The target is a MerR family transcriptional regulator from the Terrabacteria group. The site is a run of strands with an exposed hydrophobic face, bordered by loops and charged side chains. The binder is a mostly helical minibinder of 91 residues. Every structure and outcome here is a prediction, with no measured affinity behind it.

Target sequence: MLRVGQAAEMLGVTVETIRRWEAEGRLVVERSGGGQRLVAIGEVTRLRGERRRAASDRPIVAQSARNRFPGIVTRIEKDRVAAVVEVVAGPHRVVSLMTAEAVDELDLRVGDEAVCVVKATNVVVEVPSGREARG

Starting binder: SLSKKDLEEYRNGILVQPPMTEEHLEMMKKLAEESDSKILQMMYEHYKESYDSLKEKAKTNPAAKKLFEGRDEDGEGEELMRALVRAYKKQ

Folding the sequences together gives this model.
Amino acid sequence: MLRVGQAAEMLGVTVETIRRWEAEGRLVVERSGGGQRLVAIGEVTRLRGERRRAASDRPIVAQSARNRFPGIVTRIEKDRVAAVVEVVAGPHRVVSLMTAEAVDELDLRVGDEAVCVVKATNVVVEVPSGREARG
Amino acid sequence: SLSKKDLEEYRNGILVQPPMTEEHLEMMKKLAEESDSKILQMMYEHYKESYDSLKEKAKTNPAAKKLFEGRDEDGEGEELMRALVRAYKKQ
């Protein structure tokens, strides 16, 4: 048995998502004798299996905003398992870490036009060092 | 093989938060060691550094906390790890 927060961490989702799944009947949450909300490990395992099978069936654009950076592939490094693909998009050098299989399936080559797509929630905004504190 | 300079250049070219859980990072590290893949080791190091940075920021920044808590909400990290494991098993 896992606490709801532990289940959320294992799945990489928010506790709010776990609560929504409970409300929708997708997930069983039980109470301990101390009132803690608990999720059986089997429920987490089942949900992971469902996400794996369904992940490629959903349009990613329909679920979250995407940032798009059109550019040119300038470097590909590949081994048996993994690959690095570098795309120059305007003044920016964008690096994608992919599987070797994905590079082969897309038939990516240096010189190809490509679009780097980044989920908005995966973009981190940092301030330059030396900026004075506010407040 | 990849040099220290190559690794530094790749790190400087990426400013995105990885969709990774701690379990994904542990799996990626183990797989990099088992496969002897220098690229996969670099992927692990990059994602681990980004993960730790976001986790630290999440302690004091509500926006960063929200990003960190839902980091694999769409299952992209799970899909990546599944694909890497599949590629390793094929050879």
């Amino acid at each position: 048995m896992l606490r709801v927060g532990q289940a959320a961490e294992m799945l990489g989702v928010t506790v709010e998502t776990i609560r929504r799944w409970e409300a929708e009947g997708r997930l069983v949450v039980e109470r301990s004798g101390g009132g803690q909300r608990l999720v059986a490990i089997g429920e987490v395992t089942r949900l992971r299996g469902e996400r794996r099978r369904a992940a490629s069936d959903r349009p990613i654009v329909a679920q979250s905003a995407r940032n798009r950076f059109p550019g040119i592939v300038t470097r590909i490094e590949k081994d048996r398992v993994a690959a690095v693909v570098e795309v120059v998009a305007g003044p920016h050098r964008v690096v994608s870490l992919m599987t070797a299989e994905a590079v082969d399936e897309l038939d990516l080559r240096v010189g190809d036009e490509a679009v780097c797509v980044v989920k908005a929630t995966n973009v981190v905004v940092e301030v330059p060092s030396g900026r004075e504190a506010r407040g | 093989s990849l040099s220290k300079k190559d690794l530094e250049e790749y790190r400087n070219g990426i400013l995105v938060q990885p969709p990774m859980t701690e379990e994904h990072l542990e799996m990626m590290k183990k797989l990099a060691e088992e496969s002897d893949s220098k690229i996969l080791q670099m992927m692990y190091e990059h994602y681990k550094e980004s993960y730790d940075s976001l986790k630290e920021k999440a302690k004091t920044n509500p926006a960063a906390k929200k990003l960190f808590e839902g980091r694999d909400e769409d299952g992209e990290g799970e899909e990546l790890m599944r694909a890497l494991v599949r590629a390793y098993k094929k050879q």

At the start, binder Y10 and I14 rest on target V95, while binder helix 3 lies across target A82, V84 and L97. Binder D6, K57, D74 and R86 form salt bridges with target R75, E126, K119 and E101, respectively. The binder also reaches the target's N-terminal region, including G12, R48 and R52. Each round is compared with the parent sequence, meaning the best design up to that point.

Round 1 sets L40F and E73D against the parent sequence, and the computed outcome is flat for binding. In the parent, binder L40 only grazes target D79, V81 and A82, while binder E73 hydrogen-bonds to target T17 and the backbone of G12 and T14. The variant cannot be placed reliably, so whether the shorter aspartate keeps these bonds is unknown. Neither mutation is kept.

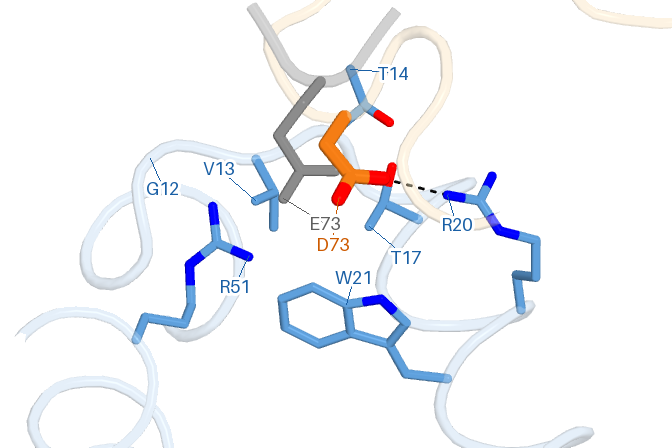
Binder E73D, with the old side chain in gray, the new one in orange, and target residues including G12, T14 and T17 in blue. These views use one predicted model apiece and draw its polar contacts as dashes; only those that persist from model to model count as bonds in the text.

For round 2, consider I39D with E78Y, which together tend to worsen predicted binding. Binder I39 normally nestles against target E77, K78, D79, A82 and A83, and binder E78 pairs with target R48 and R52. The variant has no dependable pose. An aspartate among acidic neighbours and the loss of a charge facing arginines are both plausible costs, but they cannot be separated here. The parent stays.

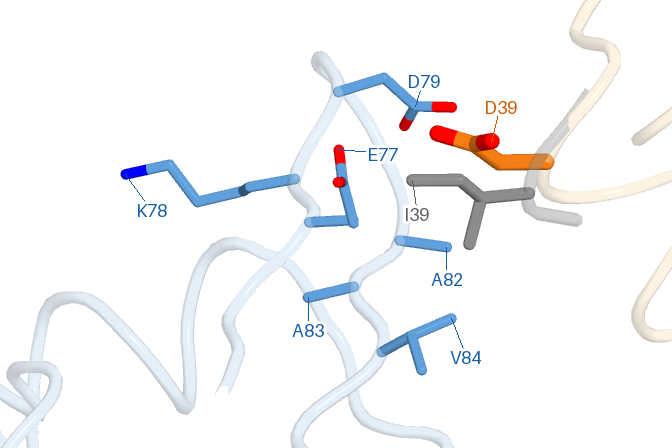
Binder I39D near target E77, D79 and A82, with the variant laid onto the earlier design's pose.

With S37K in round 3, the binder is expected to grip the target less well. Binder S37, in the loop before helix 3, hydrogen-bonds to target D79. Lysine could in principle pair with that aspartate, but no trustworthy pose emerges. The loop may need a short hydrogen-bond donor more than a complementary charge, and serine is retained.

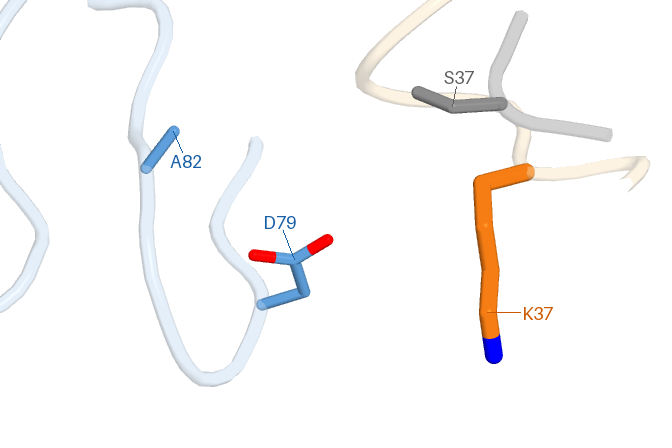
Binder S37K beside target D79 and A82.

Round 4 combines K66E and R82M, and in summary predicted binding moves in neither direction. Binder position 66 has no lasting contact with either charge. Binder R82 lies against target R52 and bonds to its backbone, which methionine does not do. The pose shifts, losing salt bridges to target E9 and R48 while bringing binder Y10 onto target R75 and binder L84 onto target A82. These changes may offset each other, and the parent stands.

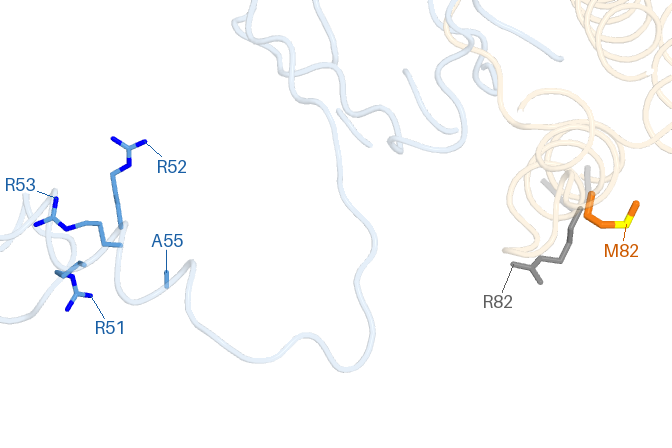
Binder R82M with target R51, R52, R53 and A55.

It would seem that S37P and E78A, in round 5, leave predicted affinity lower. Proline removes the hydroxyl that bonds to target D79 and constrains the binder loop, while alanine removes the charge facing target R48 and R52. Either could be responsible, and the variant's placement is too uncertain to say more. Both are dropped.

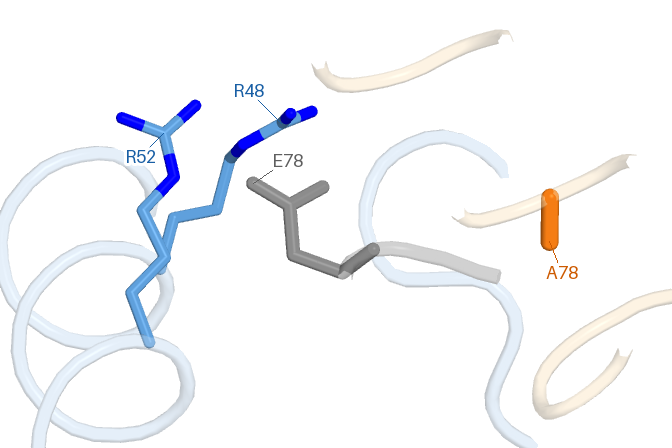
Binder E78A near target R48 and R52, with the variant laid onto the earlier design's pose.

Per the model, L84Y in round 6 probably impairs recognition of the target. Binder L84, in helix 5, sits against target T99. No reliable pose is found with tyrosine, so it is only an inference that the larger, hydroxyl-bearing ring fits this spot poorly. Leucine stays.

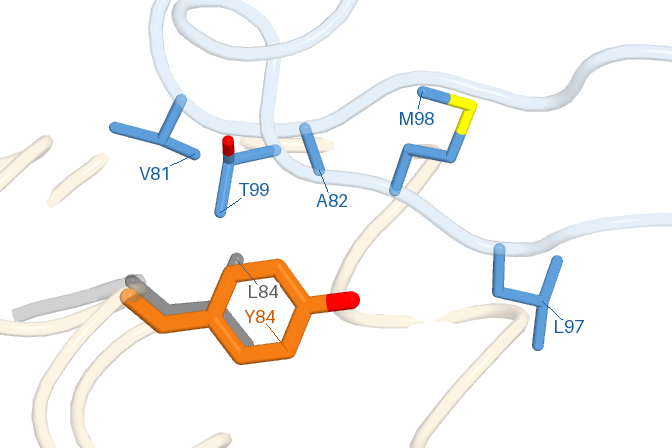
Binder L84Y among target V81, A82, L97, M98 and T99.

Round 7 compares Q17R with the parent sequence, and computed binding is about level. Binder Q17 leans on target N122 and shares a backbone hydrogen bond with it, whereas arginine only brushes it. Binder R71 also loses its salt bridge to target E9, and binder E73 loosens its hold on target T14 and T17. These contacts appear to contribute little. The mutation is not adopted.

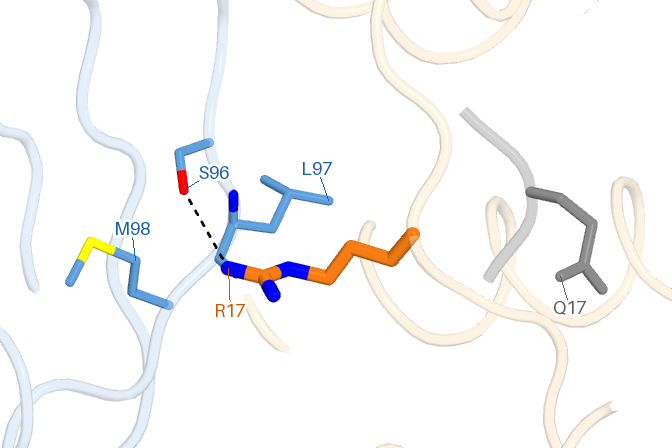
Binder Q17R near target S96, L97 and M98, with the old binder laid onto the new pose.

Consider R86S in round 8, which tends to leave predicted binding alone. Serine gives up the salt bridge from binder helix 5 to target E101, while binder M43 gains contact with target A82 and M98. The bridge may be worth little, as is common for solvent-exposed ion pairs, or the added packing may compensate. The parent is unchanged.

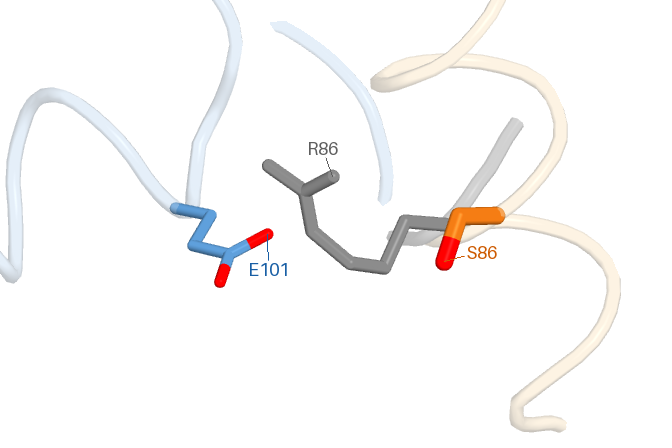
Binder R86S opposite target E101.

With A63S in round 9, the binder is predicted to grip the target better. Binder A63, in helix 4, has no persistent contact, and serine itself only skims target V123, V124 and V125. The gains lie elsewhere: binder N61 bonds to the backbone of target V125, binder L67 meets target N122, and binder Y10 meets target R75. Serine may help this segment settle beside the target's backbone, though its own contacts do not explain the result. A63S joins the parent sequence.

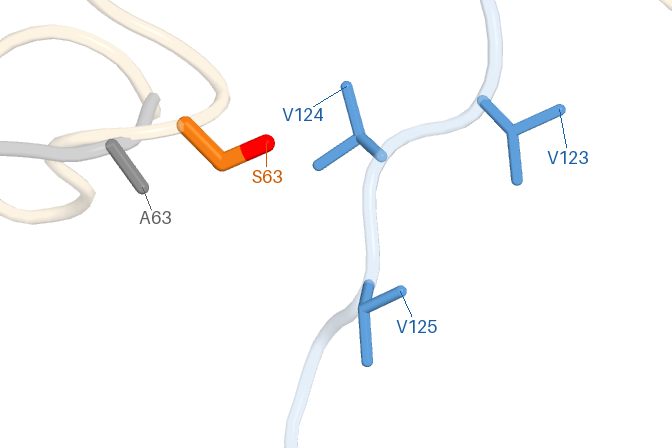
Binder A63S alongside target V123, V124 and V125.

Round 10 introduces M42F, and the direction of predicted binding is upward. In the current parent, binder M42 in helix 3 rests on target L97, and phenylalanine keeps that partner. A broad, rigid ring plausibly covers the leucine better than a flexible methionine. Binder V16 also gains target N122, while binder E23 and R71 let go of target R48 and E9, respectively. M42F is carried forward.

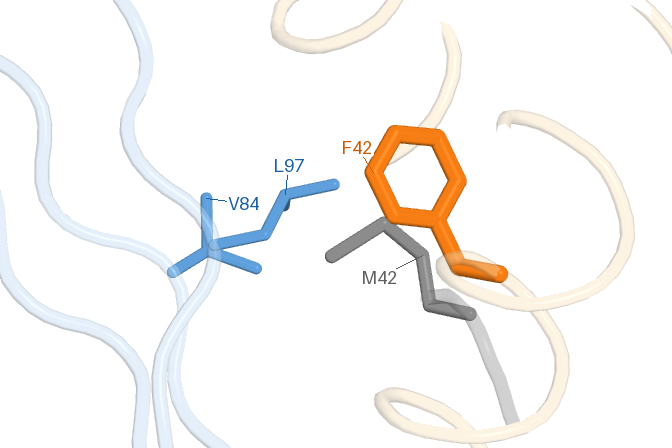
Binder M42F with target V84 and L97.

K57N, in round 11, would seem to leave modelled affinity where it was. Binder K57 in helix 3 lies against target E126 in this parent, and asparagine hydrogen-bonds to the same glutamate. A neutral polar group apparently serves about as well as a positive charge here. The parent keeps lysine.

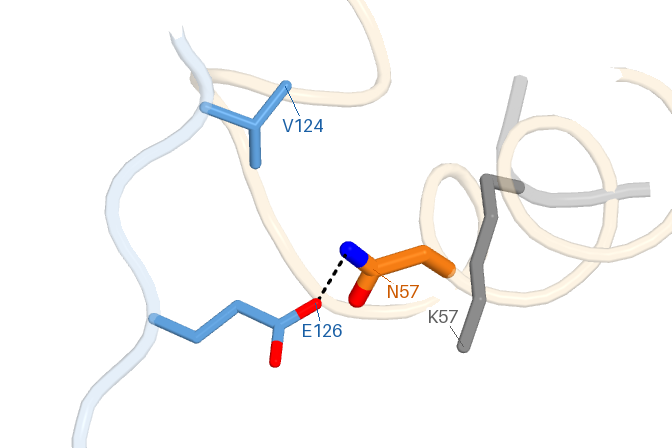
Binder K57N near target V124 and E126.

Per the model, D72L in round 12 probably leaves recognition of the target intact. Binder D72 touches target G12 and R51 in the starting design, but has no stable partner in the current parent, and leucine finds none either. Binder S63 gains contact with target V124 and V125 without a clear benefit. The mutation is set aside.

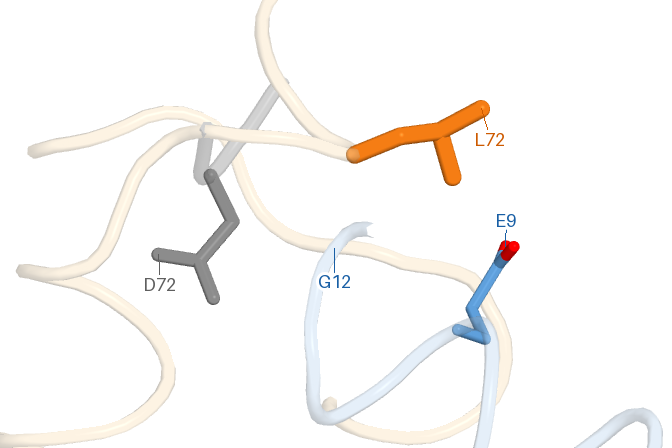
Binder D72L with target E9 and G12, with the old binder laid onto the new pose.

Round 13 sets L15F and L40R against the parent sequence, and the computed outcome is strongly negative for binding. Binder L15 covers target V95 and L97, but phenylalanine fails to stay on them, and neighbouring binder V16 loses target N122. Binder R40 gains a salt bridge to target D79 and packing against V81, where leucine hardly made contact. Lost hydrophobic cover is a plausible cause, though the arginine may carry its own cost despite its new contacts. Neither mutation is kept.

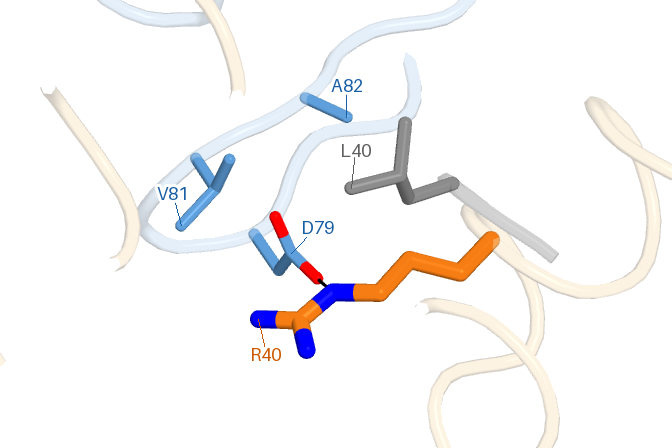
Binder L40R beside target D79, V81 and A82.

For round 14, consider Q17E, which tends to make little difference to predicted binding. Binder Q17 now lies against target L97, while glutamate makes only glancing contact with target N122. Since arginine was also tolerated on an earlier parent, this loop position seems fairly indifferent to charge. The parent remains as it is.

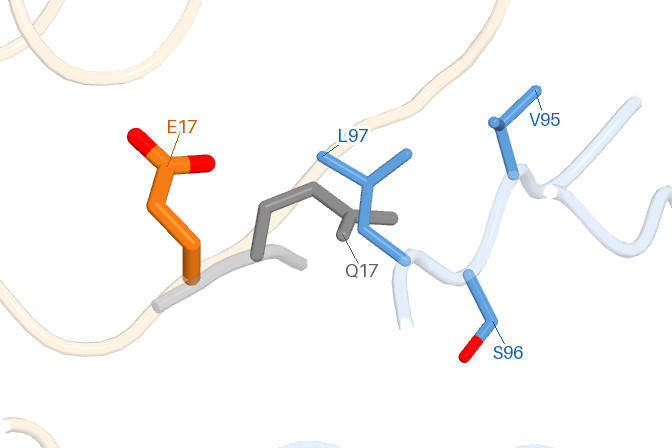
Binder Q17E near target V95, S96 and L97.

With S35N in round 15, the modelled grip on the target is worse. Binder S35 in helix 2 scarcely reaches target V81, whereas asparagine hydrogen-bonds to target R80. Salt bridges to target E9 and R48 return, but binder E22 comes close to the like-charged target E9, and binder V16 loses target N122. This wider rearrangement may outweigh the new bond. Serine stays.

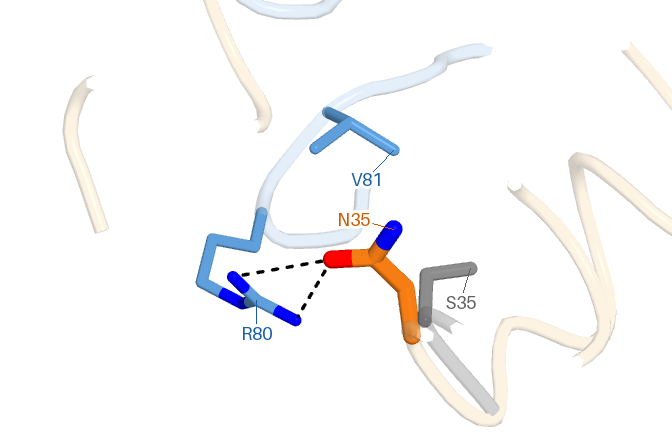
Binder S35N near target R80 and V81, with the old binder laid onto the new pose.

Round 16 pairs Q17E with L80F, and in sum predicted binding goes up. Binder E17 again leaves target L97 for a faint touch on N122. In helix 5, binder L80 only just reaches target T99, whereas phenylalanine spreads over L97, M98 and T99. Binder Y47 also meets target L97, and binder S63 bonds to the backbone of target V125. Because Q17E alone is neutral on this same parent, L80F is the likely source of the gain, presumably by extending hydrophobic cover. Both mutations enter the parent sequence.

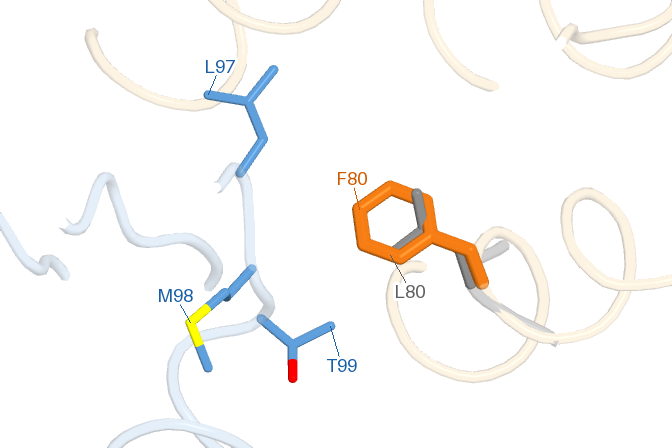
Binder L80F with target L97, M98 and T99.

It would seem that Y10F and V16P, in round 17, leave predicted affinity about unchanged. Binder F10 loses tyrosine's hydrogen bond to target R75 but still lies against target R75, E77, V84 and V95, suggesting that the ring matters more than its hydroxyl. Binder P16 gives up valine's contacts with target V118 and N122 and merely skirts V95. Opposing effects could be hidden in the pair, which is not adopted.

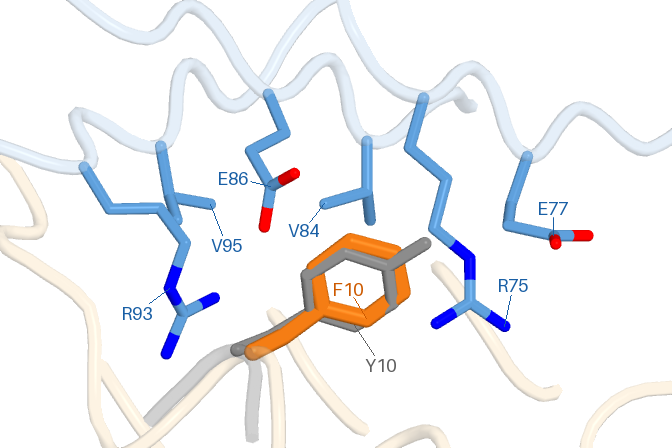
Binder Y10F among target R75, E77, V84 and V95, with the old binder laid onto the new pose.

Per the model, V16P with P19N in round 18 probably enhances recognition of the target. Binder position 16 moves from target V118 and N122 onto L97, while binder position 19 loses its faint contact with target N122. The pose shifts, bringing binder S63, A83 and L84 against target V124, T99 and V81, respectively. Relocating a proline may reshape the loop and let the helices seat more closely. Neither mutation is tested alone, so the credit goes to the pair, and both are kept.

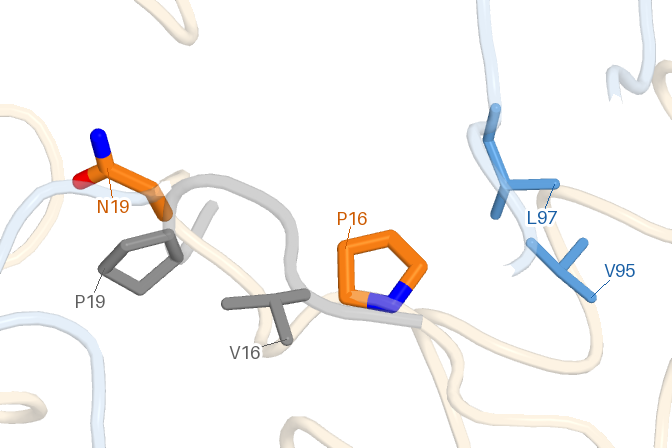
Binder V16P and P19N near target V95 and L97, with the old binder laid onto the new pose.

The best design carries V16P, Q17E, P19N, M42F, A63S and L80F. It is predicted to bind far better than the starting binder, and its interface is modelled with confidence.

Final binder: SLSKKDLEEYRNGILPEPNMTEEHLEMMKKLAEESDSKILQFMYEHYKESYDSLKEKAKTNPSAKKLFEGRDEDGEGEEFMRALVRAYKKQ

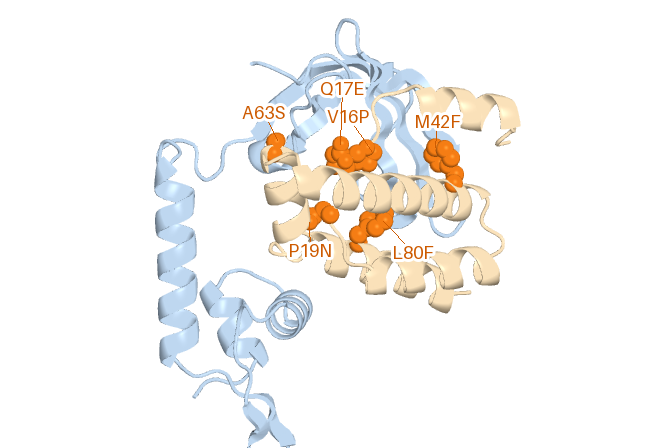
The final complex, with the target in pale blue, the binder in pale orange, and side chains that differ from the start as orange spheres.

The predictions favor hydrophobic cover centred on target L97 and extending to V84, V95, M98 and T99. The binder supplies it with phenylalanines at 42 and 80, an aromatic ring at 10, and aliphatic side chains at 15, 39 and 84, supported by P16, M43, H46 and Y47. Around this core, binder I14 pairs its backbone with target R93 and V95, and small hydrogen-bonding residues suit binder positions 37 and 63, which face target D79 and V125.

Binder positions 17, 57, 72 and 86 tolerate the changes tried, and contacts with the target's N-terminal region are absent from the best design. The predictions argue against lysine at binder 37, asparagine at 35 and tyrosine at 84, and against the pairs I39D with E78Y, S37P with E78A, and especially L15F with L40R. Overall, they favor close packing on the hydrophobic strands over extra polar contacts at the rim.